# Antibody Fv variants against a bacterial DUF2132 domain-containing protein

The target is a DUF2132 domain-containing protein from bacteria.

Target sequence: MISKDPKKDGLAGRVTKLKDSEQRNNPLHGVRLDAILEELVAKLGWEELGKKINIRSFNYDPSIKSSLAFLRKTPWAREKVEQLYLRVIKK

Starting Fv: VH: QVQLVQSGAEVKKPGASVKVSCKASGYTFTDYFIHWVRQAPGQGLEWMGIILPDSGNTKYNEKFKGKATMTSDTSASTAYMELSSLRSDDTAVYYCARLKRGKFHPLDYWGQGTTVTVSS VL: DIVMTQSPSTLSASVGDRVTITCKASQSIYNYLAWYQQKPGKAPKLLISLASTLRSGVPSRFSGSGSGTEFTLTISSLQPDDFATYFCQQRLSSPETFGQGTKLEIK

Predicted starting complex, target first:
């Protein structure tokens, strides 16, 4: 739960971590992380993905395997990837 | 045991190029990235980029694209950095350092530095 | 680029003093921060990784703390060997960036 510091990472103000809408369900429920990453890489390529989410995994010799290993252990990075997916692919 | 030994100091004129070497020993060369970092006289440290000798893949600080070219020779366990079109503000000490492949490992071993002086 | 701002730029202190050097990141870097010691004419030497992990062989008088955007390096009782310049480095994002350095001088 690394995203437990919402004050520093630009999370919505004093929100008790509920989403903006009345929807309480995760819009990515049932969507696998590997599928998310594969679609992002297919659409953007590694160079553009690394610009949009500037972490070492996407910039230093990136691969699906190494990036998934990192994202599965790193909740704040996974959240950034999921947010980008919603913005770029699912809208 | 782990060592990164860099080539000797260079004095160059503006417009010339220089190739700095970084010879690694005491570890499996292809398991580590090589970082390049510079330090102008009296200044702080500035990250220039990395190379993975295994694949030759690089990532440059945009500031140094077109100025620096990083290469490696895995058979010689040596990384290289070439600086082109040298200017006086390229005068600095240039360091190599290793970074184990994988997650956020530290830059645990550094070369001794190579002083490049560019003067007219 | 993530800007790393160290303070103070120069610190005068005596042997035995407790000293603290701070490093501030322009955006959250979580705990992906390293501290280095550099003596004149020498390469930087790693002291601390991941904000607080002391490298093997580094004296226990060195400690690091902080997360997010604010970090500190503390030397609990300054020794003659500790007079040097200290740099922080963020290791989250490309380009990796260093603070401007803190020169620790004998008073």
């Amino acid at each position: 739960m690394i995203s437990k510091d919402p004050k520093k990472d630009g999370l919505a103000g004093r929100v008790t971590k509920l989403k903006d809408s009345e929807q309480r369900n995760n819009p990515l429920h049932g969507v696998r992380l590997d599928a998310i990453l594969e679609e992002l890489v297919a659409k953007l390529g590694w160079e553009e993905l690394g610009k949009k989410i500037n972490i070492r995994s996407f910039n230093y010799d990136p691969s699906i395997k190494s990036s998934l290993a990192f994202l599965r252990k790193t909740p704040w990075a996974r959240e950034k990837v999921e947010q980008l997916y919603l913005r770029v692919i699912k809208k | 045991q782990v060592q990164l030994v860099q080539s000797g100091a260079e004095v160059k004129k503006p417009g010339a190029s220089v190739k700095v070497s970084c010879k690694a020993s005491g570890y499996t060369f292809t398991d580590y990235f090589i970082h390049w970092v510079r330090q102008a006289p009296g200044q702080g440290l500035e990250w220039m980029g990395i190379i993975l000798p295994d694949s030759g893949n690089t990532k440059y600080n945009e500031k140094f694209k077109g100025k620096a070219t990083m290469t490696s020779d895995t058979s010689a366990s040596t990384a290289y950095m070439e600086l082109s079109s040298l200017r006086s503000d390229d005068t600095a000490v240039y360091y190599c350092a290793r970074l184990k492949r994988g997650k956020f490992h530290p830059l645990d071993y550094w070369g001794q530095g190579t002083t490049v002086t560019v003067s007219s | 680029d993530i800007v790393m701002t160290q303070s103070p730029s120069t610190l005068s202190a005596s042997v035995g003093d407790r000293v603290t050097i701070t490093c501030k990141a322009s955006q959250s870097i979580y705990n992906y921060l390293a501290w280095y010691q550099q003596k004149p004419g020498k390469a930087p030497k790693l002291l601390i990784s991941l904000a607080s992990t002391l490298r093997s062989g580094v004296p226990s008088r060195f400690s690091g703390s902080g997360s997010g955007t604010e970090f500190t390096l503390t030397i609990s009782s300054l020794q003659p060997d500790d007079f040097a310049t200290y740099f922080c480095q963020q290791r989250l994002s490309s380009p990796e960036t260093f603070g401007q350095g803190t020169k620790l001088e004998i008073k």

All structures and binding effects described here are computed predictions, and none comes from a laboratory measurement.

## CDR-H3 and the light-chain loops at Arg56 and Trp76

The first step puts aspartate in place of H:Phe104 and tryptophan in place of H:His105 (H: and L: mark the antibody chains, target residues have no prefix, and each chain is numbered sequentially). According to the prediction, the pair makes the binder better at holding the target.

H:Phe104 lies against Arg56 and Phe70. The aspartate gives up Phe70 but adds a salt bridge to Arg56, while H:Leu99 loses its packing on that arginine. The tryptophan, like the histidine, only grazes Arg56. Charge pairing is a plausible cause, although neither swap is tested alone. This variant becomes the template, the design on which further swaps are made.

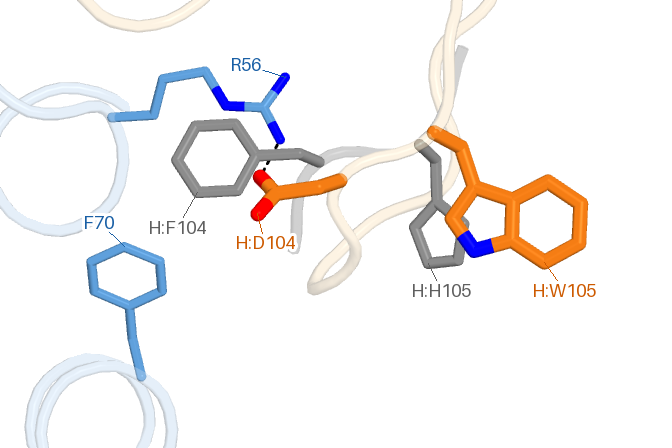
Aspartate at H:104 and tryptophan at H:105 near Arg56 and Phe70, with old side chains gray, new ones orange and target residues blue. These views use one predicted model apiece and draw its polar contacts as dashes; the text counts only contacts that most of the models share.

With glycine in place of L:Tyr32, the variant is expected to bind far more weakly than the template. The tyrosine rests against Trp76, and without it no reliable complex emerges, which suggests that this aromatic contact helps seat the light chain.

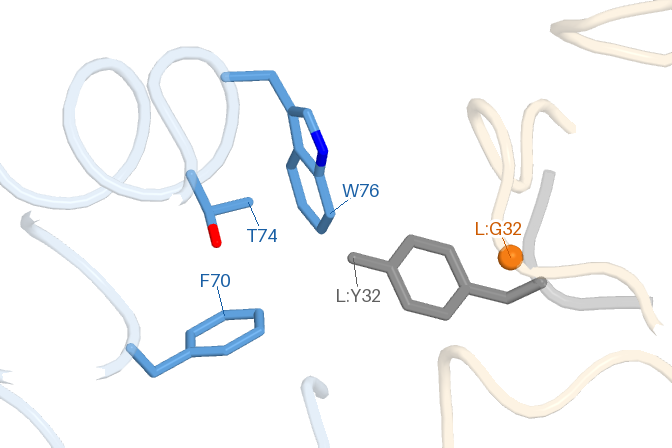
Glycine in place of L:Tyr32, with Phe70, Thr74 and Trp76.

Phenylalanine in place of L:Tyr32, together with glycine in place of L:Leu92, is expected to cost a great deal of affinity. Both original residues touch Trp76, and the leucine also shares a backbone hydrogen bond with Arg56. The variant cannot be placed with confidence. Phenylalanine keeps the ring, so the missing leucine side chain is a natural suspect, but the lost hydroxyl may matter too.

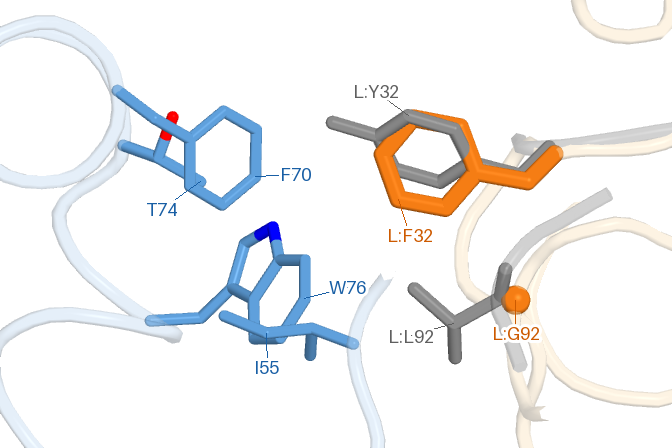
Phenylalanine at L:32 and glycine at L:92, laid onto the template's pose beside Ile55, Phe70, Thr74 and Trp76.

Glutamate in place of H:Lys103 makes the binder, by prediction, far better at holding the target. The lysine offers Arg56 only a backbone hydrogen bond. Glutamate keeps that bond and adds a salt bridge to Arg56, hydrogen bonds to Ser57 and the backbone of both residues, and packing against Arg56 and Phe70. Nearby, H:Asp104 loses its salt bridge, and the backbone of L:Arg91 gains a bond to Arg56. Turning a positive charge negative beside the target's arginine probably explains the gain. The swap joins the template.

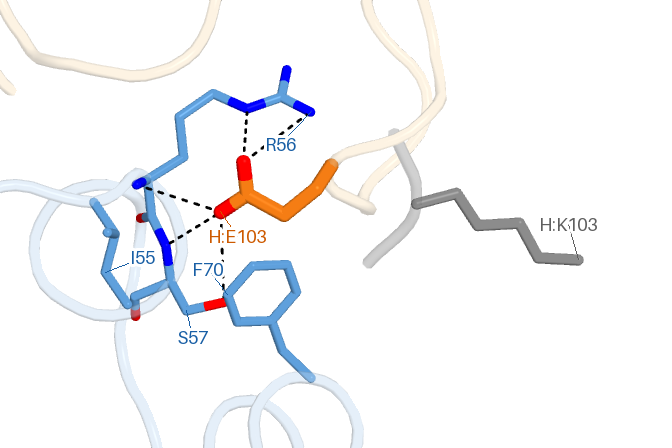
Glutamate in place of H:Lys103 near Ile55, Arg56, Ser57 and Phe70, with the old binder laid onto the new pose.

## The heavy chain around Tyr60

The next step has tyrosine in place of H:Lys59 and glutamine in place of H:Leu99, and is predicted to give much weaker binding than the template. The tyrosine still lies against Asn59 and Tyr60, but trades the lysine's hydrogen bond to Asn59 for one to the Asp61 backbone. The leucine brushes Arg56 and Tyr60, whereas the glutamine finds no lasting partner. H:Asp104 regains its salt bridge. These modest changes do not readily explain so large a loss.

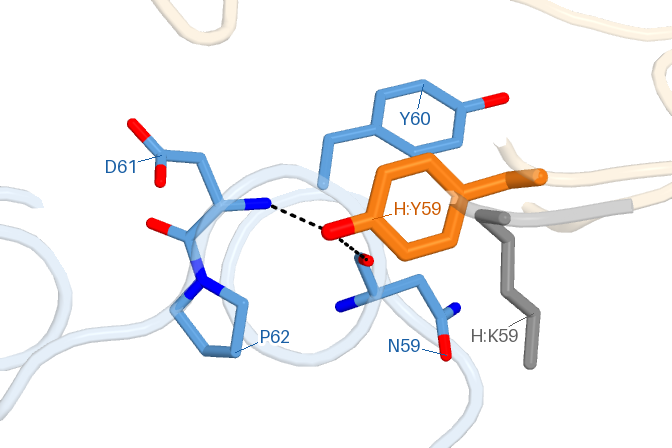
Tyrosine in place of H:Lys59, with Asn59, Tyr60, Asp61 and Pro62.

With tryptophan in place of H:Ile50, the binder is predicted to lose much of its affinity. The isoleucine sits against Tyr60, as do H:Phe33 and H:Trp47. The variant has no dependable pose, perhaps because the indole is too large for that space.

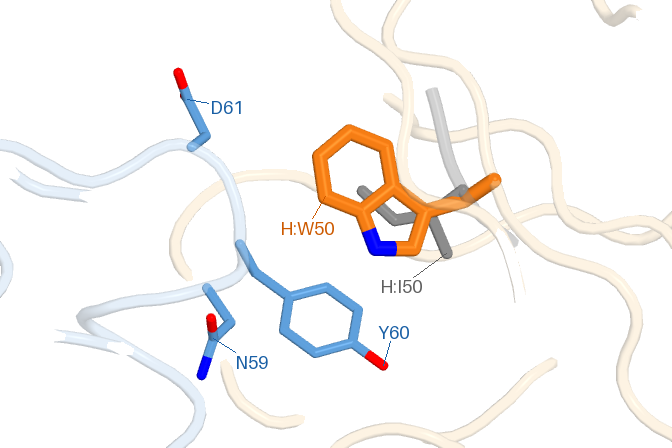
Tryptophan in place of H:Ile50, with Asn59, Tyr60 and Asp61.

According to the prediction, phenylalanine in place of H:Ile50 makes the binder far worse at holding the target. The ring still reaches Tyr60, but H:Trp47 and H:Lys59 lose their packing there, as does H:Asn57 on Asp61. H:Trp105 gains a backbone bond to Arg56. The ring appears to keep its own contact at its neighbours' expense.

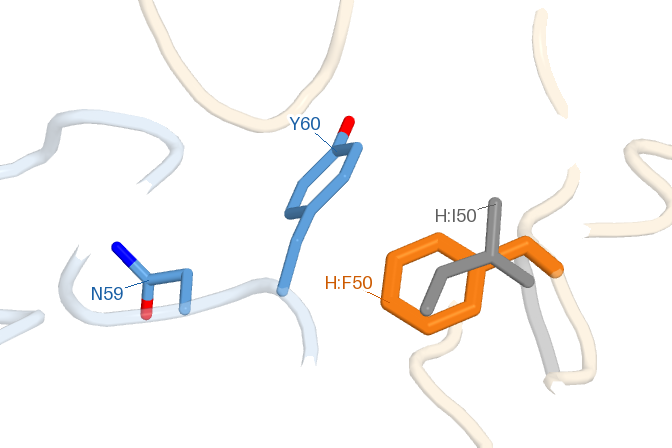
Phenylalanine in place of H:Ile50, with Asn59 and Tyr60.

Tyrosine in place of H:Ile50 is expected to give far weaker binding than the template. The isoleucine's fit against Tyr60 gives way to an uncertain complex. All three aromatics fare badly, which points to a limit on size or shape.

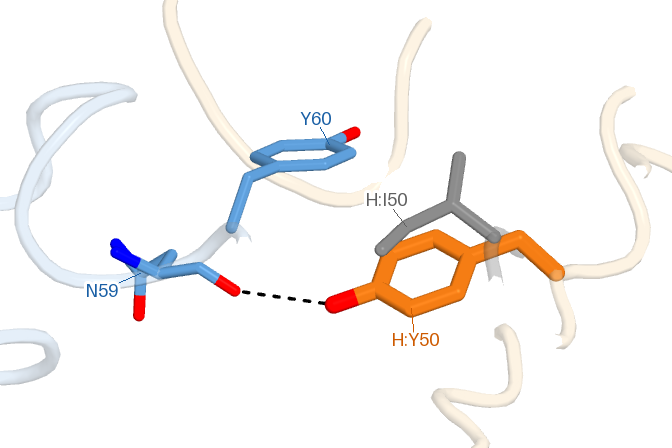
Tyrosine in place of H:Ile50, with Asn59 and Tyr60.

## Contacts with Trp76, Asp61 and Arg56

With methionine in place of L:Leu92, the variant is predicted to keep roughly the template's affinity. Methionine still covers Trp76, though the backbone bond to Arg56 disappears. Hydrophobic contact therefore seems more important here than that bond. The template retains leucine.

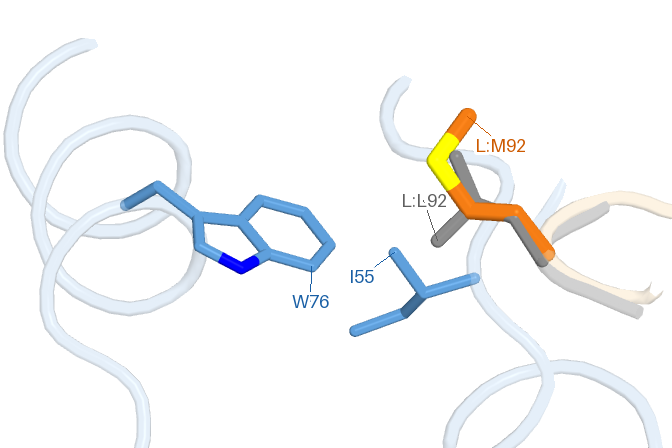
Methionine in place of L:Leu92, with Ile55 and Trp76.

Glutamate in place of H:Leu52 and methionine in place of L:Tyr30 make the modelled binder far worse at holding the target. The leucine rests on Asp61 and the tyrosine on Trp76, and the variant yields no trustworthy pose. Repulsion from Asp61, loss of an aromatic partner for Trp76, or both could be responsible.

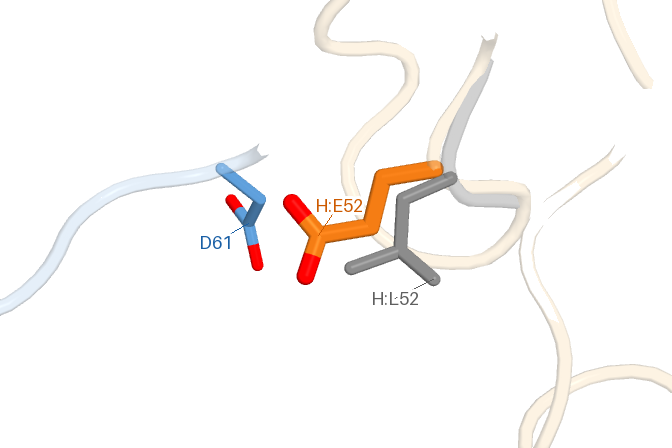
Glutamate in place of H:Leu52 beside Asp61, with the variant laid onto the template's pose.

With phenylalanine in place of L:Arg91, the binder is expected to gain affinity. The arginine holds a positive charge close to Arg56. Phenylalanine removes that charge, keeps the backbone bond and lies against Arg56, so relief of repulsion and added packing are likely reasons.

CDR-H3 adjusts as well: H:Leu99 meets Arg56 again, H:Asp104 reaches Phe70, and the H:Trp105 backbone bonds to Arg56. H:Glu103 loses its backbone bond to Arg56, a hydrogen bond to Ser57 and its contact with Phe70. The swap is carried into the template.

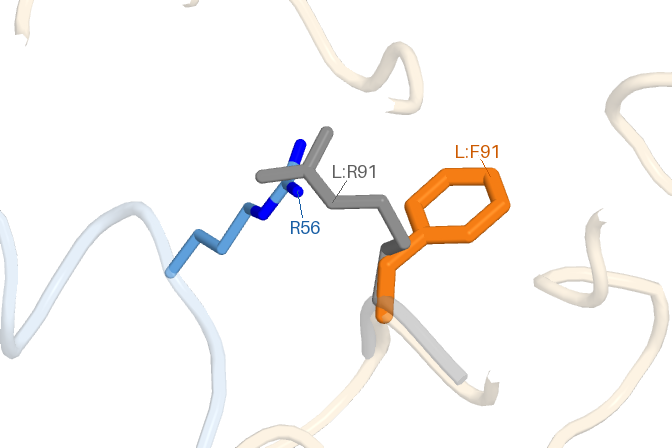
Phenylalanine in place of L:Arg91, with Arg56.

On this template, glycine in place of L:Tyr32 is predicted to weaken binding. The position loses Trp76 and only skims Leu11, while H:Asp104 picks up Gly10 and Leu11 and H:Trp105 picks up Lys7. These contacts near the target's N-terminus apparently do not make up for the ring.

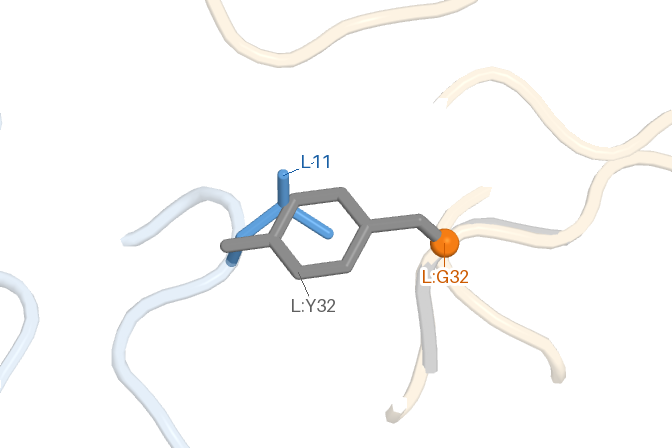
Glycine in place of L:Tyr32 near Leu11, with the old binder laid onto the new pose.

Aspartate in place of L:Tyr32 brings a large loss of predicted affinity. The aspartate leaves Trp76 for a salt bridge with Lys8, the pose shifts, and L:Leu92 bonds to Arg56 backbone to backbone. A new charge pair seems a poor substitute for aromatic packing here.

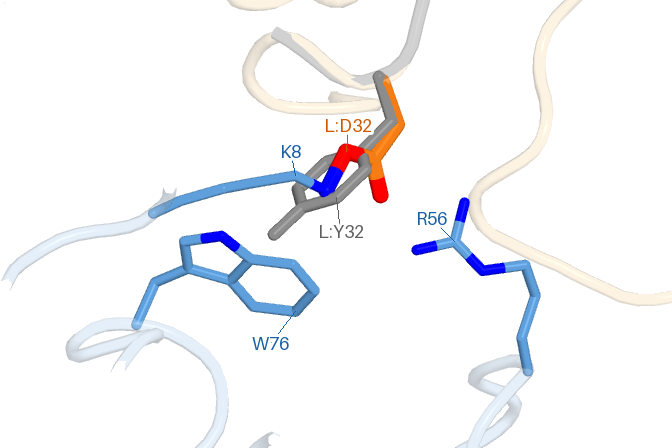
Aspartate in place of L:Tyr32 with Lys8, Arg56 and Trp76, the old binder laid onto the new pose.

## Polar contacts at Asn54, Asn59 and Asp61

According to the prediction, asparagine in place of both H:Lys59 and L:Ser93 makes the binder worse at holding the target. H:Asn59 still touches Tyr60, but no longer packs against the target's Asn59 and bonds to its backbone instead. L:Asn93 stays against Asn54 but lacks the serine's hydrogen bond to that residue's backbone. Either change could account for the decline.

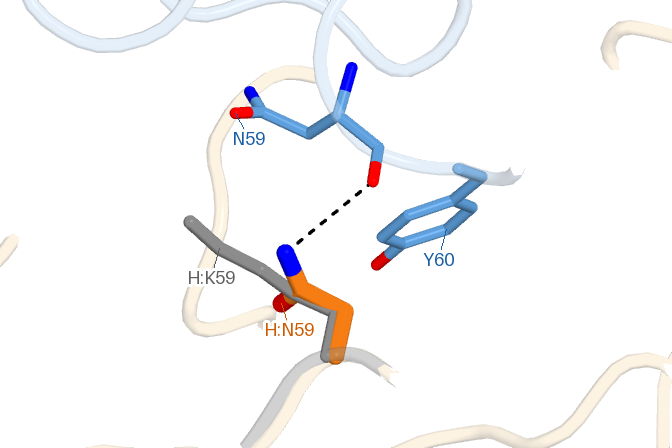
Asparagine in place of H:Lys59, with the target's Asn59 and Tyr60.

With lysine in place of H:Ser55, binding is expected to be about on par with the template. The serine hardly reaches Asp61, whereas the lysine lies against it and forms a salt bridge. This may add little because H:Arg101 already pairs with Asp61. The template keeps serine.

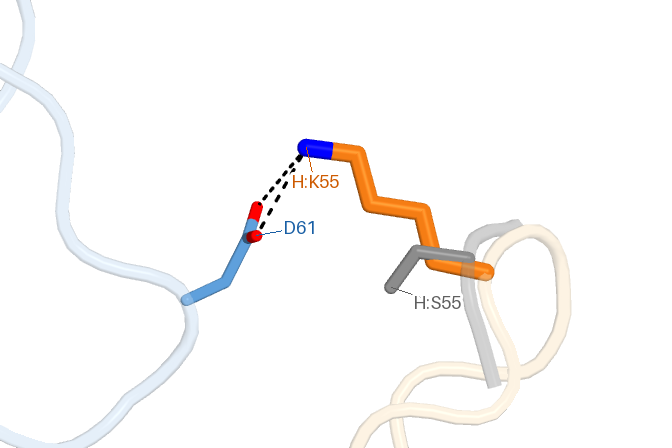
Lysine in place of H:Ser55, with Asp61.

## The whole interface

The best design carries H:Glu103, H:Asp104, H:Trp105 and L:Phe91. It is predicted to bind far better than the starting Fv, with a confidently modelled interface.

Final Fv: VH: QVQLVQSGAEVKKPGASVKVSCKASGYTFTDYFIHWVRQAPGQGLEWMGIILPDSGNTKYNEKFKGKATMTSDTSASTAYMELSSLRSDDTAVYYCARLKRGEDWPLDYWGQGTTVTVSS VL: DIVMTQSPSTLSASVGDRVTITCKASQSIYNYLAWYQQKPGKAPKLLISLASTLRSGVPSRFSGSGSGTEFTLTISSLQPDDFATYFCQQFLSSPETFGQGTKLEIK

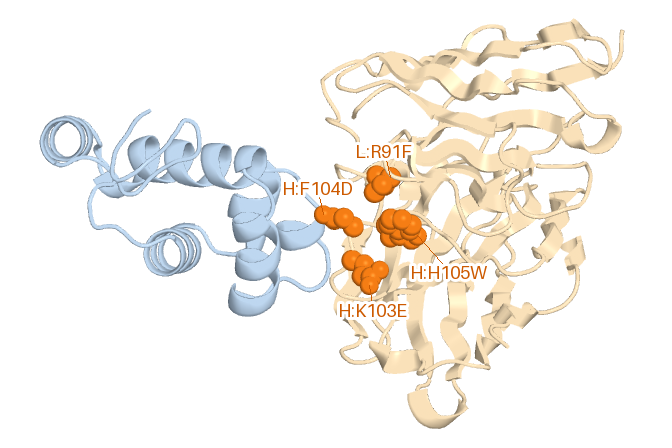
The final complex, with the target pale blue, the binder pale orange and side chains that differ from the start as orange spheres.

Around Arg56, the predictions favor glutamate at H:103 and phenylalanine at L:91 over positive side chains, along with H:Asp104 and H:Trp105 as a pair. The salt-bridge partner varies between designs and is L:Glu96 in the final one, so the local charge may matter more than any single pairing.

At Trp76, they favor tyrosine at L:32 and a hydrophobic leucine or methionine at L:92, with L:Tyr30 alongside. Tyr60 is best served by compact isoleucine at H:50, next to H:Phe33 and H:Trp47, while H:Asn57 and H:Arg101 supply polar partners for Asp61. L:Tyr30, H:Leu52, H:Lys59, H:Leu99 and L:Ser93 appear worth keeping, though the evidence comes only from paired swaps. The predictions argue most clearly against positive charge beside Arg56, aromatic bulk at H:50, and glycine or aspartate at L:32.